Biochemist: The target is Rap guanine nucleotide exchange factor 1 (epac-1) from Caenorhabditis elegans, or a portion of it, and the binder is a 100-residue minibinder.

Target sequence: CGYSVMAGKAEKILEYVLETRIDALGDDISELDVFVEDFILTHDAFMPDNTVCNFLKSYYFRTPYRATRDSITDSCTEEVRCKRRVVQFVYVWCSLLRVNFFLNPVTNSFVEELFCHVIDDRKRLGGMEDILTRIGSIR

Starting binder: DPFKLLRKARQYLSEGQHDRALDVLEKALSIDPDDPYVWYFMGWVYRKMGDLEKAAEHFERAVELAPDDELYLRFLARVYEELGRKEEAEKLYERARELE

Co-folded model of the target and the binder:
Amino acid sequence: CGYSVMAGKAEKILEYVLETRIDALGDDISELDVFVEDFILTHDAFMPDNTVCNFLKSYYFRTPYRATRDSITDSCTEEVRCKRRVVQFVYVWCSLLRVNFFLNPVTNSFVEELFCHVIDDRKRLGGMEDILTRIGSIR
Amino acid sequence: DPFKLLRKARQYLSEGQHDRALDVLEKALSIDPDDPYVWYFMGWVYRKMGDLEKAAEHFERAVELAPDDELYLRFLARVYEELGRKEEAEKLYERARELE
């Protein structure tokens, strides 16, 4: 149906944002990106907040399909990269919406849930300290 | 309710209805004319419309109301660059870098 096609396109757009636009910001998260701004400020019409949060959670837990063919270090790096992308996106999302992000119970509770996942993952994954600092600063 | 007005403005923007988004944001300013977030958001809408001079005016007001906000400084600096005012933009980027 139309909703299914729209949801698929929205998820591909968000995946593009995570893998290309958020990655291009790197550690300089304070720089602006017009594409990310457009998505964050206008997505309500085609991708509700809970749908965005559900996709982000799914993406956060991705394990690269070919991890067993690469070295253990390479597979851990790719897993952590997915988590970093999500946390960096949420940081930008919060920064652009300010108090309106936290007044929304869907996005507010998602940050708390994500924070708990980062804490848990730090127990088994190296390279999570910058991610933990970033999600903790969102509060 | 300013939260509802901002949500309504975002809905209008996603539908390409820039003038209606601005009307709603003007209502938000009538409730709190000193809210730097509303000024910043109107500046963003004007930039989307291609009205760089009005974008700058609204971002300038946001910076006046919140002079230590790194992101408002960067939004104003980017519009100054687009207007060809590179020296003014560089001053603002330097201020933003000196903040957190």

What is the site like?

Structural biologist: It is mostly helical, with hydrophobic L32, L41, L96 and L97 among acidic E37, D38, D44 and D49. The binder meets it mainly through helices 1, 3 and 5. The structures and binding effects, however believable, are all computed rather than measured.

Biochemist: Give a verdict on Q11R+R74K: tighter, looser or the same?

Structural biologist: Much looser, as predicted, so the start remains the incumbent. Binder Q11, in helix 1, has no steady contact, while R74, in helix 5, rests against target S30. The variant cannot be placed reliably, so contacts offer no explanation.

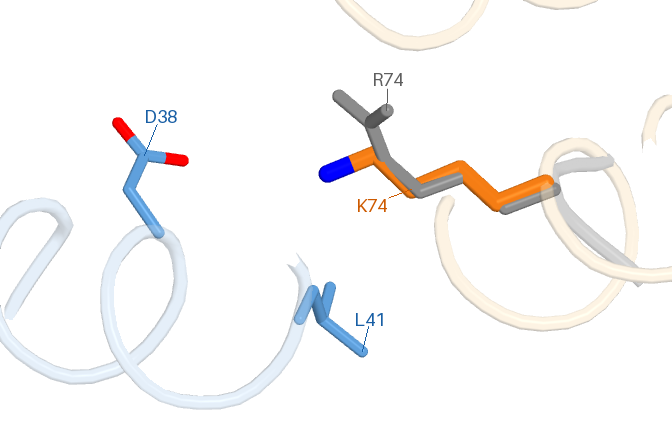
R74K with the old binder overlaid on the new pose, showing the old side chain in gray, the new in orange, and target D38 and L41 in blue. The close-ups each come from a single predicted structure, whose polar contacts are dashed; some don't hold up in repeat predictions, and the text doesn't count them.

Biochemist: What's the likely effect of R74K+F75L?

Structural biologist: A predicted loss in binding, so neither is kept. Binder K74 adds a hydrogen bond to the target's S30 backbone. Next door, binder F75 spans target L32, E37 and L96, whereas leucine reaches only L32, and binder R78 loses its L32 contact. The smaller side chain may underfill this patch.

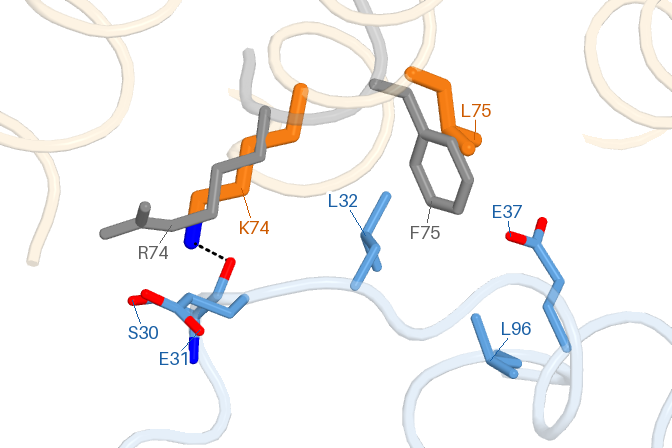
R74K+F75L beside target S30, L32, E37 and L96.

Biochemist: With R7Y, is binding tightened or loosened?

Structural biologist: Tightened, by the look of the model, making this the incumbent. In helix 1, binder R7 only grazes target D44, and tyrosine has no steady partner. The benefit may be indirect: binder L13 now meets target L41, Y37 bonds to the target's L97 backbone, and W44 gains target L96 while losing its hydrogen bond to E37.

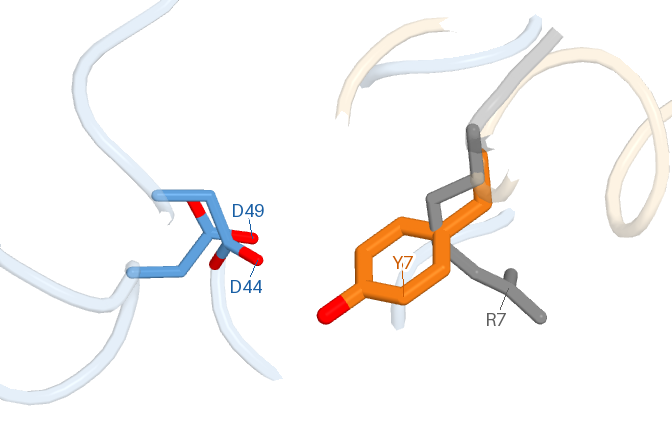
R7Y with target D44 and D49.

Biochemist: Would Y7R+L71F+R74K bind better or worse than the incumbent?

Structural biologist: Neither; it is predicted to be about the same, and the incumbent stays. Binder R7 and K74 gain salt bridges to target D44 and D28, respectively, while F71, in helix 5, touches target L96 and R98 just as leucine does. Losses elsewhere, including binder L13 against target L41, may offset the bridges.

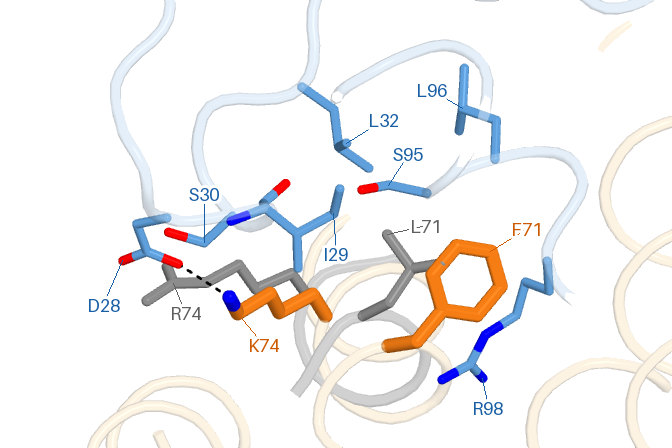
L71F+R74K among target D28, I29, S30, L96 and R98.

Biochemist: Your verdict on Y7R+K48R+R74K?

Structural biologist: About the same computed binding, so nothing carries forward. At binder position 48, in helix 3, arginine preserves lysine's salt bridge to target D38 but drops its contact with L41. Binder K74 hydrogen-bonds to target S30 and touches L32, while R7 merely brushes the target.

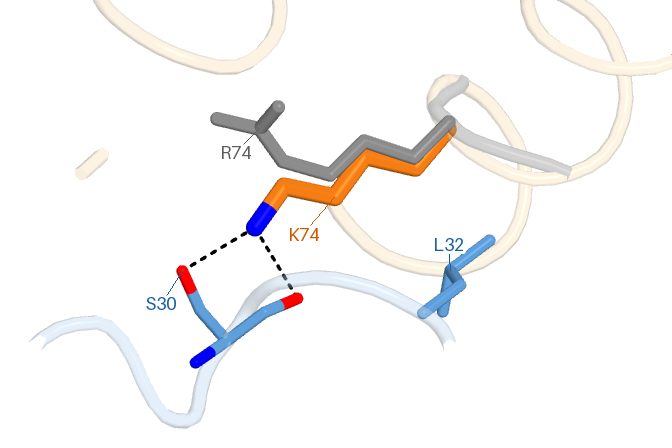
R74K beside target S30 and L32.

Biochemist: What is Y7R+R74K+F75M likely to do?

Structural biologist: It is expected to weaken binding, and is set aside. Binder R7 and K74 behave much as in the previous step, but M75 keeps only target L32, giving up E37 and L96. As with leucine, this suggests that a hydrophobic chain cannot stand in for the broad aromatic ring.

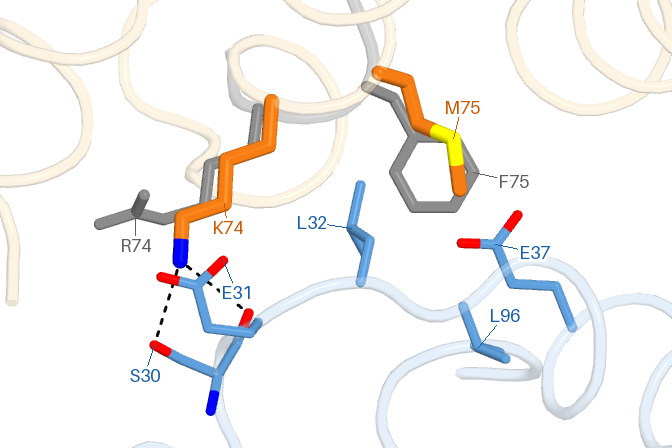
R74K+F75M with target S30, L32, E37 and L96.

Biochemist: Does Y7K+R74K tighten or loosen binding?

Structural biologist: It tightens it in the prediction, and both edits enter the incumbent. Binder K7, like tyrosine, has no lasting contact. Where binder R74 simply leans on target S30, lysine bonds to that backbone and lies against L32. Binder S14 also gains a hydrogen bond to the target's A45 backbone. Neither edit can claim the credit alone.

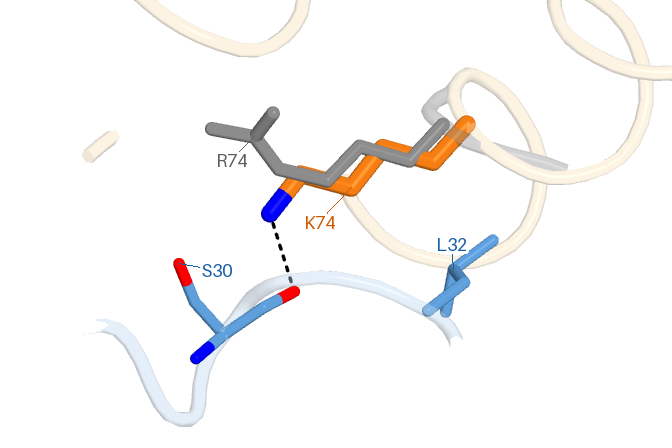
R74K with target S30 and L32.

Biochemist: Would K7R+W44Y bind better or worse?

Structural biologist: Far worse than the incumbent, as modelled, so it is dropped. Binder W44, in helix 3, covers target E37, L41, L96 and L97. Tyrosine hydrogen-bonds to target D38 but retains only L41 from that group. Lost hydrophobic coverage plausibly outweighs binder R7's new salt bridge to target D49, though arginine may itself be costly.

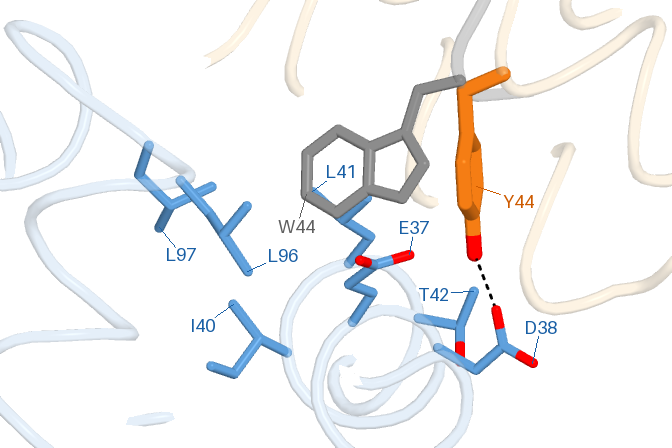
W44Y among target E37, D38, L41, L96 and L97.

Biochemist: And K7R+L13M: tighter, looser or the same?

Structural biologist: Much looser in the model, and the incumbent holds. Binder L13, in helix 1, sits against target L41, while methionine only skims T42. Binder R7 pairs with target D44 and D49, but hydrogen bonds to the target's A45 and L97 backbones disappear. Either edit could be responsible.

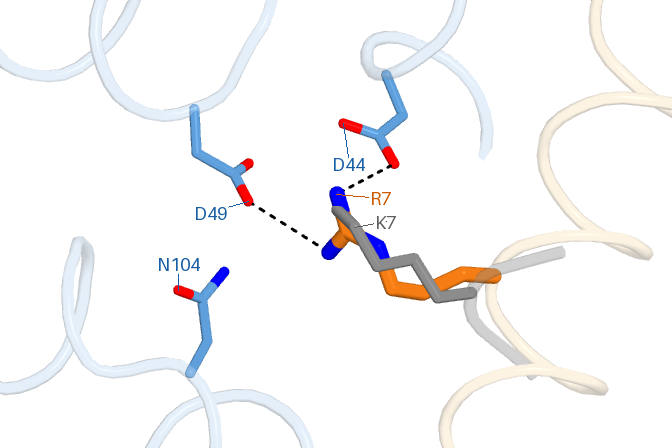
K7R with target D44, D49 and N104.

Biochemist: What's the likely effect of L6W?

Structural biologist: No real change is predicted, so it is not adopted. In helix 1, binder L6 hardly reaches target N100, whereas tryptophan lies against both L97 and N100. Hydrogen bonds to the target's I40, A45 and L96 backbones are lost, perhaps cancelling the added packing.

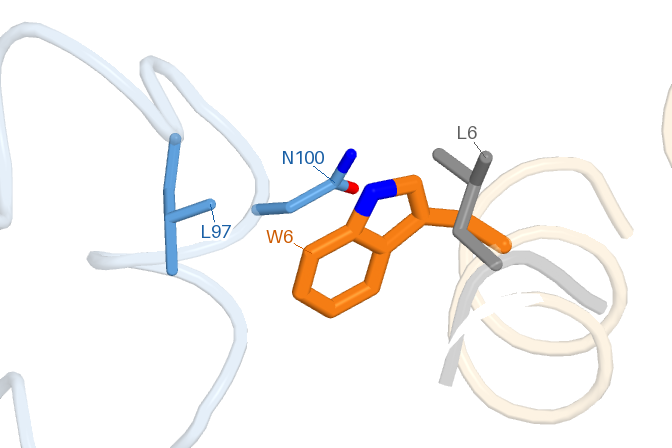
L6W beside target L97 and N100.

Biochemist: With K7R+F41W, is binding tightened or loosened?

Structural biologist: Greatly loosened, going by the prediction, and both edits are discarded. Binder F41, in helix 3, contacts target L41, and tryptophan adds L97, but binder Y37 loses its bond to the target's L96 backbone. The bulkier ring may displace its neighbors. However, binder R7, here just grazing target N100, again clouds the blame.

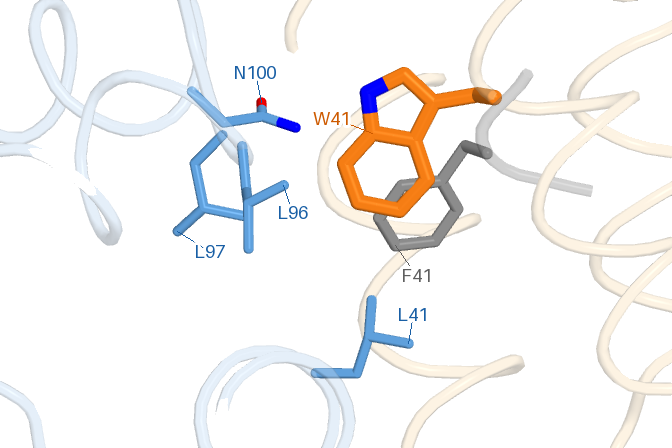
F41W among target L41, L96, L97 and N100.

Biochemist: Would W44K+K48V do better or worse than the incumbent?

Structural biologist: Far worse in predicted binding, so the incumbent stands. The edits remove binder W44's broad contact with the target's leucines and K48's contacts with target L41 and T42. Losing that cover could be the cause, but the variant has no dependable placement to inspect.

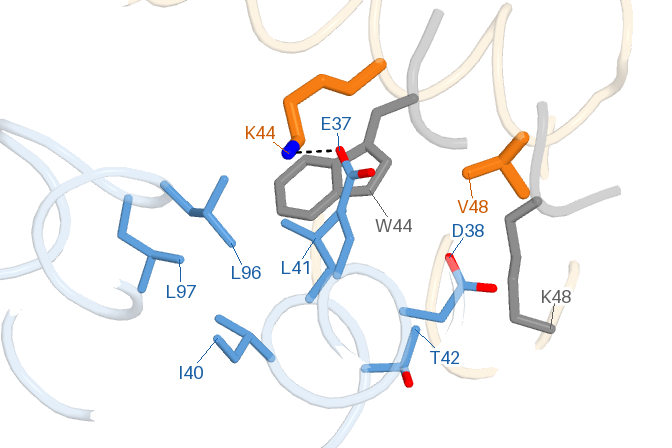
W44K+K48V with target E37, L41, T42, L96 and L97.

Biochemist: Give a verdict on L6W+Y40W.

Structural biologist: Tighter, as computed, and it becomes the incumbent. Binder W6 again meets target L97 and N100. In helix 3, binder Y40 hydrogen-bonds to the target's L96 backbone, while tryptophan packs against that leucine instead, a natural partner for a large ring. Since L6W alone changes little, Y40W appears to make the difference, by itself or together with W6.

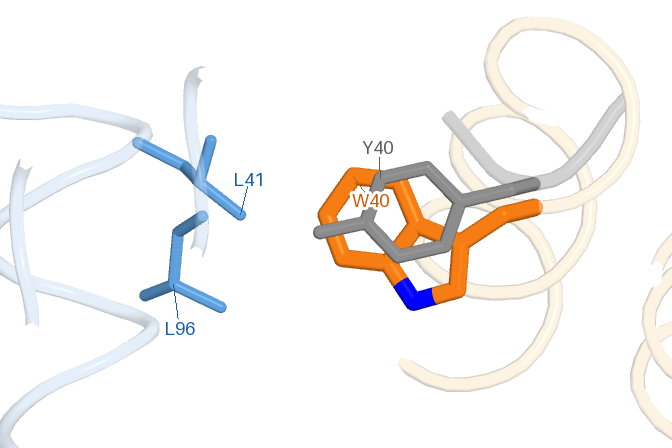
Y40W beside target L41 and L96.

Biochemist: What effect would you expect from S14H+F75V?

Structural biologist: A large predicted loss, so neither stays. Binder S14, in helix 1, bonds to the target's T42 backbone; histidine gives that up and rests on target A45 and F46. Binder V75 holds none of phenylalanine's contacts. That fits the other replacements of F75, although histidine may contribute.

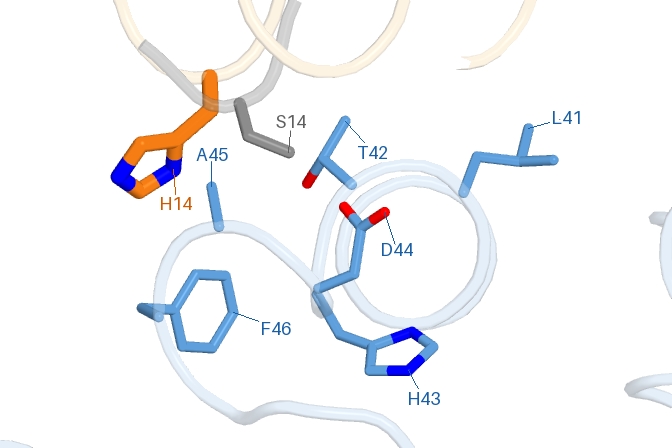
S14H with target T42, A45 and F46.

Biochemist: Does W6L+K7Q+W40Y tighten or loosen binding?

Structural biologist: It loosens it, judging by the model, and the incumbent is retained. Binder L6 gives up tryptophan's packing against target L97 and N100, and binder Y40 returns to bonding with the target's L96 backbone. Binder Q7 scarcely reaches target N104. Undoing the tryptophan pair probably matters, but glutamine's effect is not separated out.

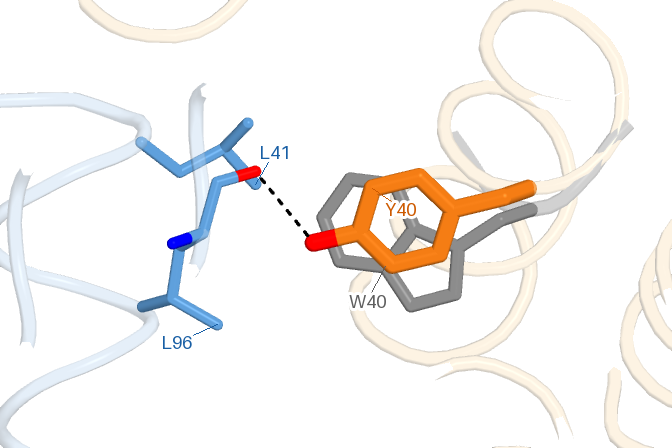
W40Y beside target L41 and L96.

Biochemist: Which design comes out best overall?

Structural biologist: The one carrying L6W+R7K+Y40W+R74K relative to the start. It is predicted to bind far better, with a confidently modelled interface.

Final binder: DPFKLWKKARQYLSEGQHDRALDVLEKALSIDPDDPYVWWFMGWVYRKMGDLEKAAEHFERAVELAPDDELYLKFLARVYEELGRKEEAEKLYERARELE

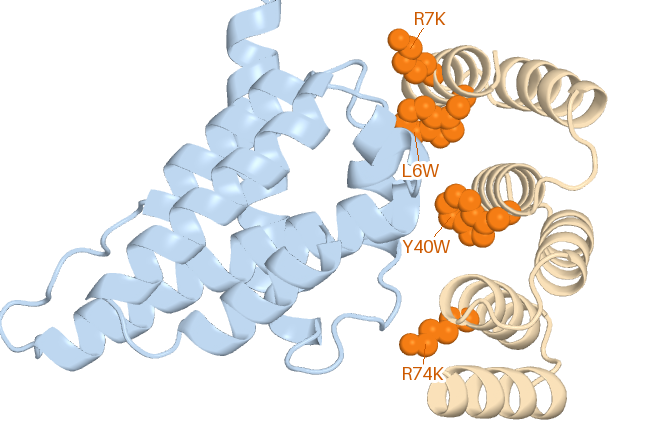
The whole final complex, with the target pale blue, the binder pale orange and the side chains that differ from the start as orange spheres.

Biochemist: So what does this target want from a binder?

Structural biologist: The predictions favor aromatic cover over its leucines: binder F75 against target L32 and L96, binder F41 and W44 against target L41, and the binder's W6 and W40 pair against target L97 and L96.

Around that core, they favor basic and small polar side chains. Binder R10, K48 and R78 pair with target D49, D38 and E37, respectively, while binder S14 and K74 bond to the target backbone at T42 and S30. An acidic binder residue, D69, answers target R98.

They argue against shrinking binder F75 or W44 and, less cleanly, against M13, H14, W41 or R11, each seen only alongside another edit. At binder position 7 they lean toward lysine or tyrosine over arginine, even though arginine can form salt bridges there. An added contact is best judged together with what the rest of the interface gives up.